Q: The target is the transcriptional regulator MraZ from an Acidobacteriota bacterium: MLFGSFPVTIDEKFRLKIPAKFRRELPEAVYVTSDDGSCAHIYPMPVWERFAQKFLEPPRMDPAKQKYQEITSYYGLVTEMDPQGRVLIPHPLREDAELAGEVMVFGRQDHLVVWNNERIRKRLKESPLTNEDRERLAQLGF

The starting design is a 65-residue minibinder: DDEDKQDEISEFLQRIQREFWRMFFEFVERAEESGNEQARKEALAAMRQFFRQLLRLRREMLRAL

Predicted starting complex, target first:
């Protein structure tokens, strides 16, 4: 299970060193992609294969599903961690998500999410929990 | 150097992956029009095999460095 967050610095060759806590729980083979270019997602390949199976299931002609397929294929790269636990961030994603220098790596149960450090701080500051959010969380038992 | 070659290999593999996805989705659309369930199963198997072959190709290209 992947929880928590760790600050990391991406090197000059755009390799992200996976925090040791997360490395122990990841296979070598991963799929690096994004939903919208705002941040990176790093999936264990078995997790990604199971998720991607949904693209083949009806309704296959759904416009939102087709758009999502295009986006996750555009950013996506099948790759592996190197012996030092580093993963290469693919070119389109490093540009659109500004993945260079200081980043934050989040565990999200079955995969990782990587944010530019300034971006995630700004996102959290600008999108606080609303009263509607708090009410919904109380309904869910938080 | 070897690290620059890794980046070049990754860009090459992304291009192959994108061409595969383009052809793959065209095939899936044709299969949906015909109602061909067997074609859907074969597409899923082909997708999994493609990912394995990409990783194999990546490893081979890195070994040649």
């Amino acid at each position: 299970m992947l929880f928590g967050s760790f600050p990391v610095t991406i090197d000059e060759k755009f390799r992200l060193k996976i925090p040791a806590k997360f490395r122990r729980e990841l296979p070598e083979a991963v799929y690096v992609t994004s939903d919208d270019g705002s941040c990176a997602h790093i999936y264990p390949m078995p997790v990604w294969e199971r998720f991607a199976q949904k693209f083949l299931e009806p309704p296959r002609m759904d416009p939102a599903k087709q758009k999502y397929q295009e986006i996750t294929s555009y950013y996506g790269l099948v790759t592996e961690m190197d012996p030092q636990g580093r993963v290469l961030i693919p070119h389109p994603l490093r540009e659109d998500a500004e993945l260079a220098g200081e980043v934050m790596v989040f565990g999200r149960q079955d995969h990782l999410v990587v944010w530019n450090n300034e971006r995630i701080r700004k996102r959290l500051k600008e999108s606080p929990l609303t009263n509607e959010d708090r009410e919904r969380l109380a309904q869910l038992g938080f | 150097d070897d690290e620059d070659k890794q980046d070049e290999i990754s860009e090459f593999l992304q291009r192959i992956q994108r061409e595969f996805w383009r052809m793959f989705f065209e095939f899936v659309e044709r299969a949906e029009e015909s109602g061909n369930e067997q074609a859907r199963k074969e597409a899923l198997a082909a997708m999994r095999q493609f990912f394995r072959q990409l990783l194999r190709l990546r490893r081979e290209m890195l070994r040649a460095l």

Where do they meet?

A: The binder's two helices cover a surface that includes the target's hydrophobic Leu56, Leu77 and Val78 and its charged Arg15, Glu49, Arg60 and Glu80. All structures and binding effects here are computed, not measured. Each substitution is made in the binder's parent, the best design so far, which only an improvement replaces.

Q: Relative to the starting design, is Leu13Ile predicted to bind more tightly or more loosely?

A: Neither; predicted affinity is about the same. On the first helix, leucine only grazes the target's Leu77. The branched isoleucine sits more snugly against it, to no evident benefit.

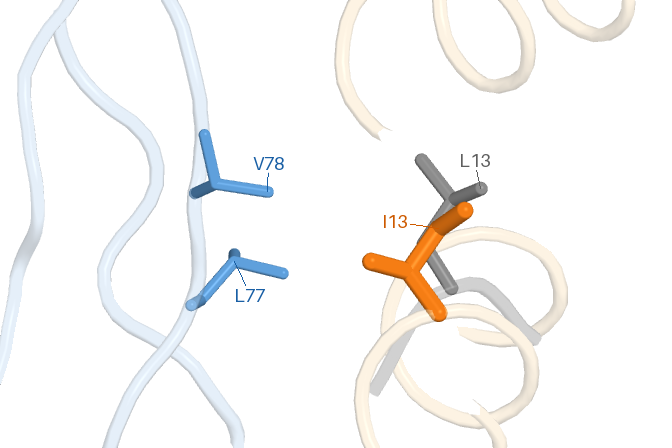
Leu13Ile near the target's Leu77 and Val78, with the old side chain gray, the new one orange and target residues blue. Here and below, any dashes link polar atoms that lie close in one sampled model; only those that persist from model to model count as bonds in the text.

Q: Is Glu29Asp+Phe51Glu predicted to be the better binder?

A: No, predicted comparable. Binder position 29 trades contact with the target's Met61 for a salt bridge to Arg60, which loses its bridge to the binder's Glu32. On the second helix, Glu51 keeps the target's Val78 but gives up Met45 and Trp48 and approaches the like-charged Glu49. That looks costly, and the contacts don't explain the level result.

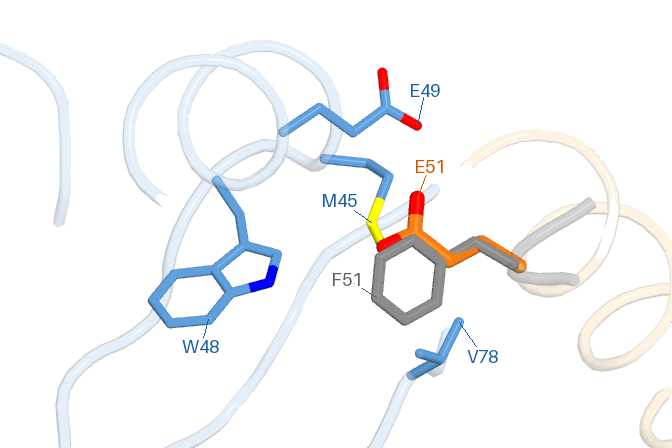
Phe51Glu with the target's Met45, Trp48, Glu49 and Val78.

Q: Assume Gln6Tyr is introduced. Is binding predicted to drop?

A: No, it's predicted to stay level. Glutamine skims the target's Arg15 and Leu88, and tyrosine skims only Leu88, so the ring apparently finds little to grip.

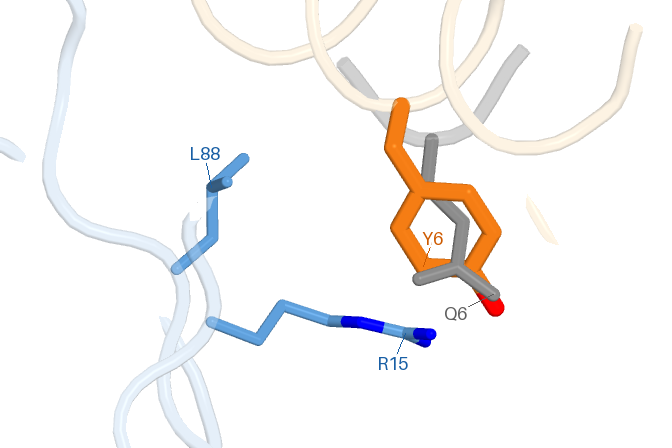
Gln6Tyr beside the target's Arg15 and Leu88.

Q: Does Glu11Tyr+Gln14Met tighten or loosen predicted binding?

A: Neither; it matches the parent. Position 11 goes from brushing the target's His91 to having no lasting partner. Gln14 hydrogen-bonds to the target backbone at Tyr75 and Gly76; methionine cannot, but it keeps Leu77 and adds Pro90 and Pro92. Nonpolar contact may compensate for the lost bonds.

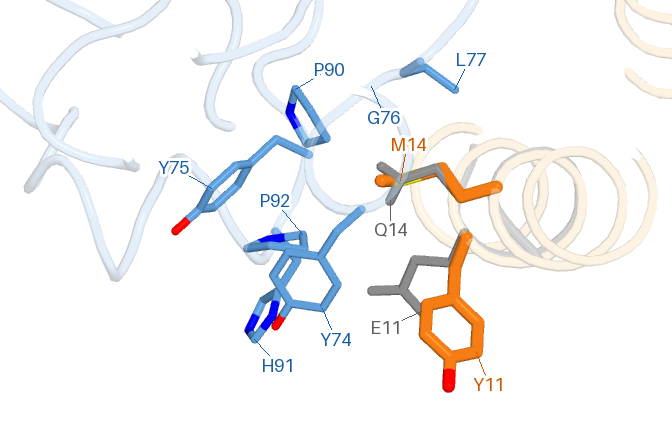
Glu11Tyr+Gln14Met near the target's Tyr75, Gly76, Leu77, Pro90, His91 and Pro92.

Q: Is Glu3Asp predicted to improve on the parent?

A: No, predicted comparable. Glutamate lies against the target's Lys13 and Arg15. The shorter aspartate stays by Lys13 and forms a salt bridge with Arg15, while the binder's Glu32 loses its bridge to the target's Arg60. Either acid seems to suit this basic patch.

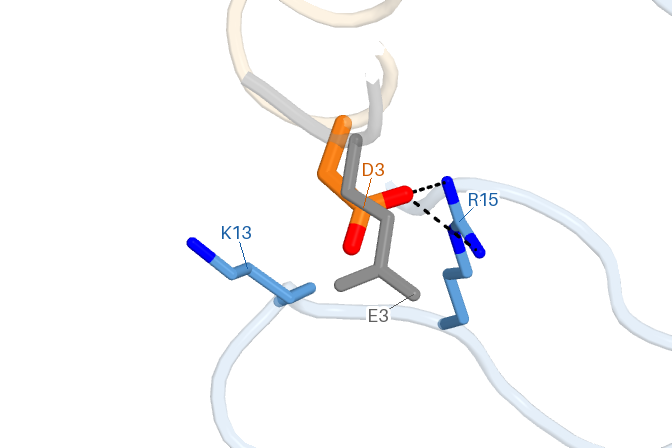
Glu3Asp with the target's Lys13 and Arg15.

Q: With Ser10Ala, is binding predicted to fall?

A: No, it's predicted to rise. Serine makes only glancing contact with the target's Leu77 and Leu88, whereas alanine settles against Leu77. A methyl group probably suits these leucines better than a hydroxyl, and alanine also favors a helix. This design becomes the parent.

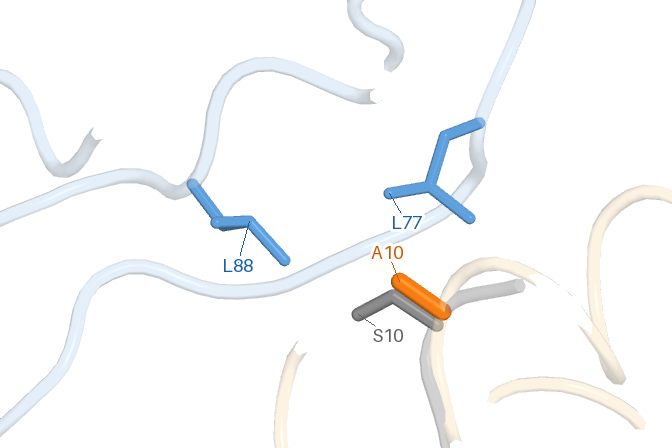
Ser10Ala beside the target's Leu77 and Leu88.

Q: Is Trp21Ala a tighter or a looser binder in the predictions?

A: Neither; affinity is about unchanged. Tryptophan rests on the target's Ser73, while alanine scarcely reaches Ser73 or Gln69. The binder's Gln17 gains a hydrogen bond to the target's Tyr31, and Ala10 slips off Leu77. The large ring appears dispensable in this parent.

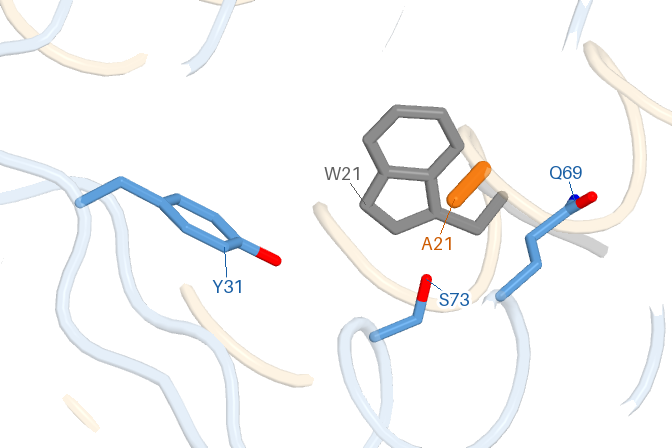
Trp21Ala near the target's Tyr31, Gln69 and Ser73.

Q: Is Arg58Lys predicted to be the better binder?

A: No, predicted worse. Arg58, on the second helix, lies along the target's Thr79, hydrogen-bonds to it and forms a salt bridge with Glu80. Lysine keeps the charge, but arginine's broad guanidinium group may be better at serving both partners. That is tentative, because the lysine design's placement is too uncertain to read contacts from.

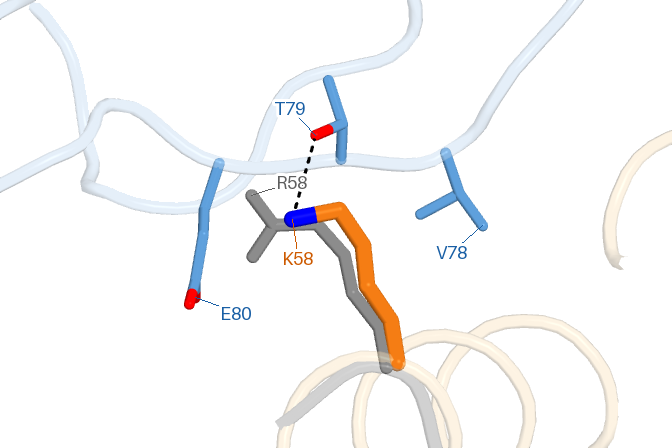
Arg58Lys by the target's Val78, Thr79 and Glu80.

Q: Suppose Arg40Phe is introduced. Does predicted binding drop?

A: No, it's predicted to rise sharply. The binder's Arg40 presses against the target's Arg60, putting positive charges together. Phenylalanine keeps the contact without the repulsion, a likely source of the gain, and aromatic rings generally pair well with arginine. Elsewhere, the binder's Gln17, Trp21 and Phe51 engage the target's Tyr31, while Ala10 and Gln14 leave Leu77. The new parent carries Ser10Ala+Arg40Phe.

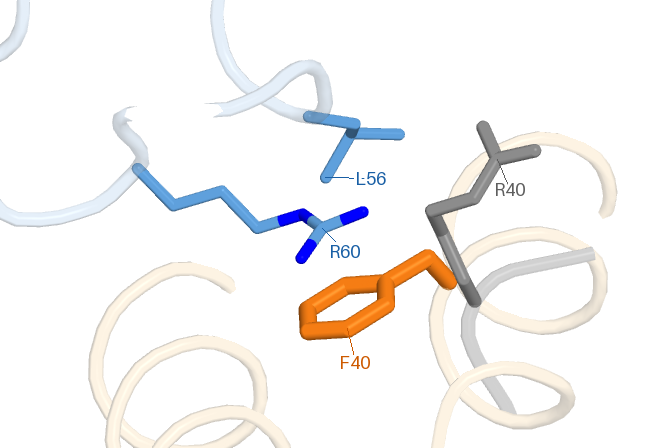
Arg40Phe with the target's Leu56 and Arg60.

Q: Is Phe24Pro expected to bind more tightly or more loosely?

A: More loosely, by prediction. Phenylalanine covers the target's Leu56, which proline hardly reaches. Proline also lacks the backbone hydrogen a helix needs, so lost hydrophobic contact and a strained first helix could both contribute.

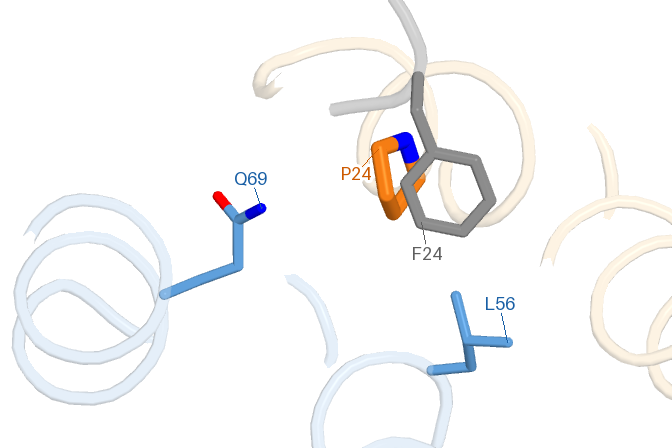
Phe24Pro near the target's Leu56 and Gln69.

Q: Is Leu55Glu predicted to bind better?

A: No, predicted far worse. Leucine lies across the target's strand at Val78, Thr79 and Glu80. Glutamate retains only Val78 and brings its charge close to the target's Glu49. Lost packing and repulsion are plausible causes, although Glu51 was tolerated near that same acid in a paired change.

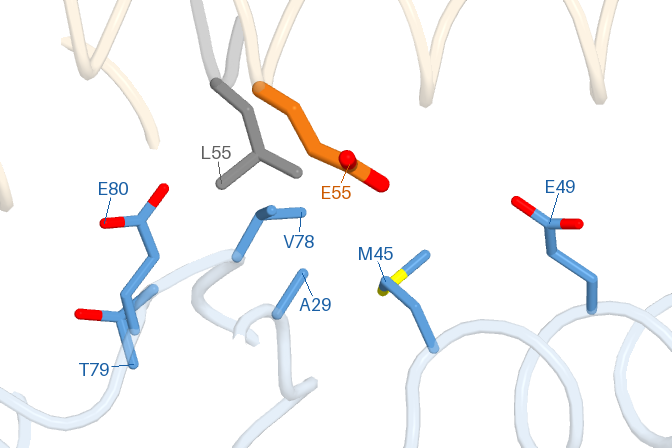
Leu55Glu with the target's Glu49, Val78, Thr79 and Glu80.

Q: Assume Val28Ala+Leu44Arg is introduced. Is binding predicted to drop?

A: Yes, predicted to drop steeply. Valine touches the target's Leu56, but alanine only brushes Met61. Arg44 keeps leucine's contacts with the target's Gln53 and Leu56, yet puts positive charge near Arg60. Either the thinner cover on Leu56 or the repulsion could be responsible; the pair doesn't separate them.

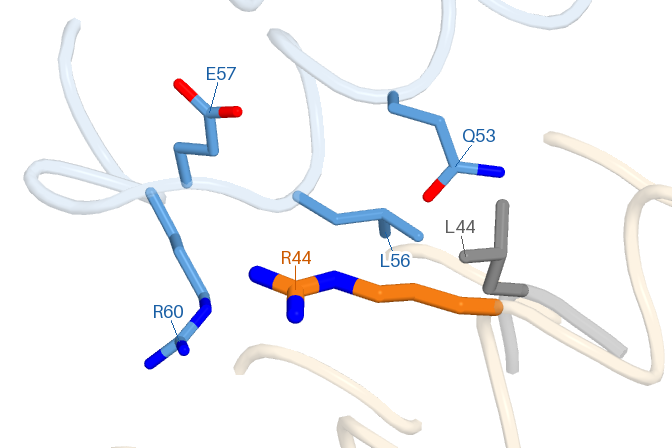
Leu44Arg among the target's Gln53, Leu56, Glu57 and Arg60.

Q: Does Arg18Gly give a tighter or a looser predicted binder?

A: Looser. Arginine leans on the target's Tyr74 and hydrogen-bonds to its backbone, while glycine makes no persistent contact. Losing that anchor probably matters, and glycine's flexibility may also weaken the helix.

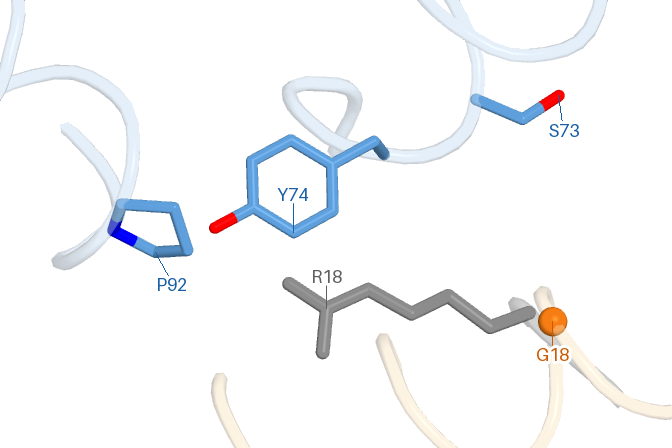
Arg18Gly near the target's Ser73, Tyr74 and Pro92.

Q: Is Arg58Glu+Arg59Lys predicted to beat the parent?

A: No, predicted worse. Lys59 preserves its position's salt bridge to the target's Glu80. Glu58 still hydrogen-bonds to the target's Thr79 and reaches the backbone of Glu80, but cannot form a salt bridge with that acid. Since lysine at 58 also fares worse, arginine itself seems preferred there, though Lys59 may share in this loss.

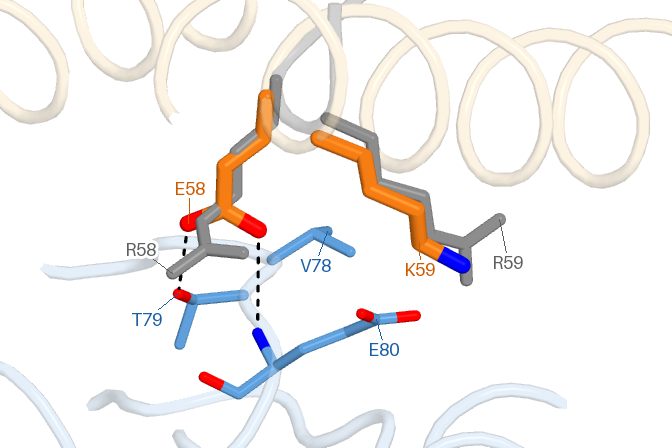
Arg58Glu+Arg59Lys by the target's Val78, Thr79 and Glu80.

Q: If Trp21Phe+Leu44Lys is introduced, is binding predicted to weaken?

A: No, it's predicted to strengthen. Phe21 loses tryptophan's hydrogen bond to the target's Tyr31 and only skims Gln69 and Ser73. Lys44 keeps the contacts with the target's Gln53 and Leu56 and adds a salt bridge to Glu57, whereas arginine here approached Arg60. That bridge is an appealing explanation, but neither substitution appears alone. Both join the parent.

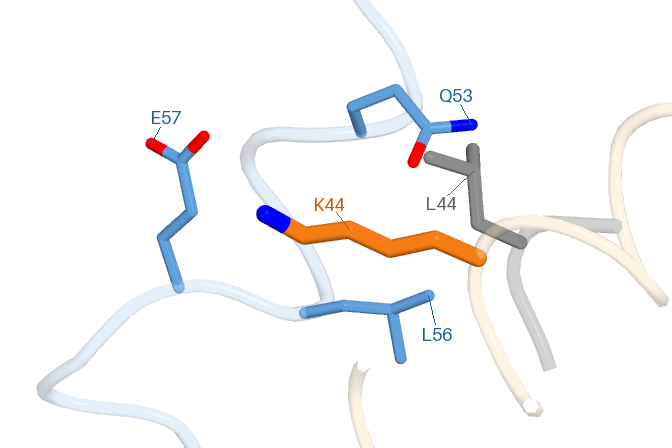
Leu44Lys with the target's Gln53, Leu56 and Glu57.

Q: Is Arg18Gln+Phe25Tyr predicted to be tighter or looser?

A: Much looser. Gln18 loses the backbone hydrogen bond to the target's Tyr74 and hardly touches that residue. Phe25 nestles against the target's Phe55, Leu56 and Gln69; tyrosine leaves them for Gln66 and a hydrogen bond to the backbone of Arg60. Its hydroxyl may draw the ring off the hydrophobic patch, but removing Arg18 is already costly with glycine, so both changes are suspects.

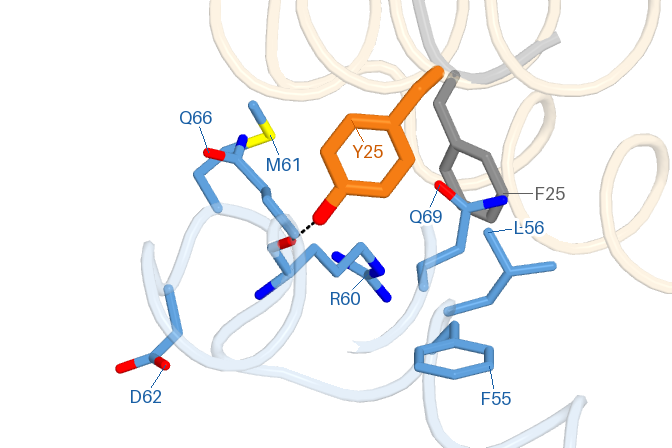
Phe25Tyr near the target's Phe55, Leu56, Arg60, Gln66 and Gln69.

Q: Is Glu3Ala predicted to be the better binder?

A: No, predicted comparable. Alanine still touches the target's Lys13 but loses Arg15, including the salt bridge glutamate makes in this parent. With aspartate also level, charge pairing at this end of the helix seems to add little.

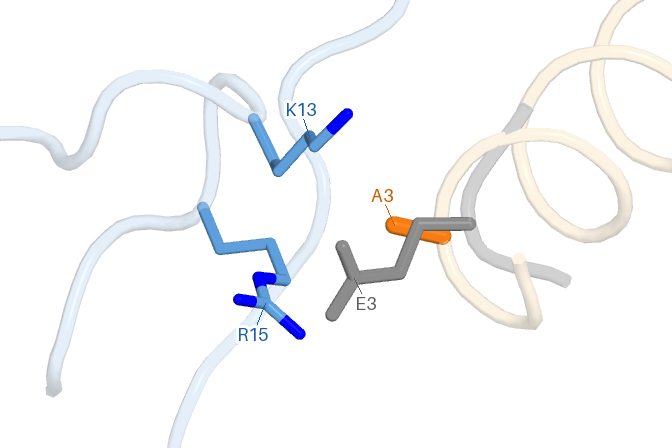
Glu3Ala beside the target's Lys13 and Arg15.

Q: Assume Phe21Leu+Phe25Glu is introduced. Is binding predicted to drop?

A: Yes, predicted to drop greatly. Leu21 makes firmer contact with the target's Gln69 than phenylalanine does. Glu25, however, abandons the target's Phe55 and Leu56 and only grazes Gln69, and the binder's Val28 also loses Leu56. Position 21 tolerates alanine in an earlier parent, so replacing the ring at 25 with a charge is the likelier cause, though it isn't isolated.

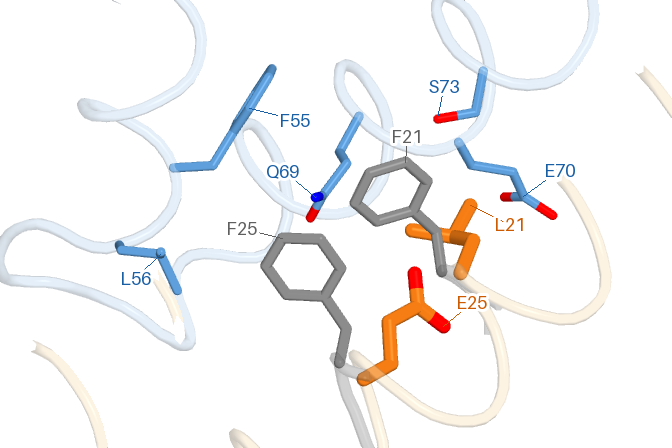
Phe21Leu+Phe25Glu near the target's Phe55, Leu56, Gln69 and Ser73.

Q: Which design is best overall?

A: The one carrying Ser10Ala+Trp21Phe+Arg40Phe+Leu44Lys. It has a confidently modelled interface and is predicted to bind far better than the start.

Its sequence is: DDEDKQDEIAEFLQRIQREFFRMFFEFVERAEESGNEQAFKEAKAAMRQFFRQLLRLRREMLRAL

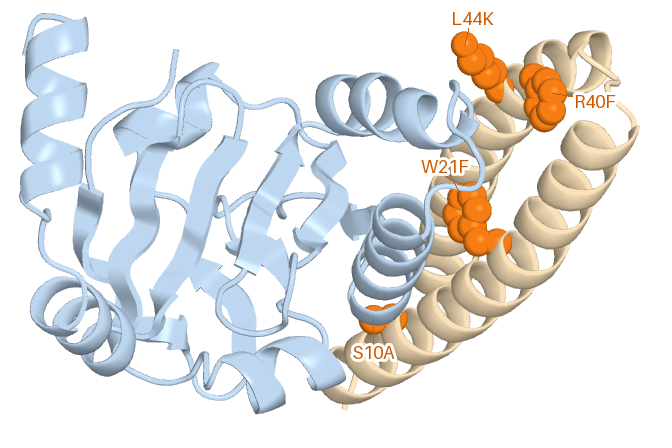
The final complex, with the target pale blue, the binder pale orange and side chains that differ from the start as orange spheres.

Q: What does this target want from a binder?

A: The predictions favor hydrophobic cover for the target's Leu56, supplied by the binder's Phe24, Phe25 and Val28, although the evidence for the latter two comes from paired substitutions. They also favor leucine at binder position 55 over the target's Val78, and a small nonpolar alanine at 10 beside Leu77.

Around these, they favor arginine at binder position 18 for the target's Tyr74, and at 58 for Thr79 and Glu80. Facing the target's Arg60, uncharged phenylalanine at 40 brings the largest predicted gain. Lysine at 44, reaching the target's Glu57, is favored together with Phe21. Binder positions 3, 6 and 13 accept the changes tried, as do 11, 14, 29 and 51 in pairs.

The predictions argue against positive charge close to the target's Arg60, an acid at binder position 55, proline at 24, and replacing either Arg18 or Arg58. Polar groups at 25 also look risky, even a single added hydroxyl.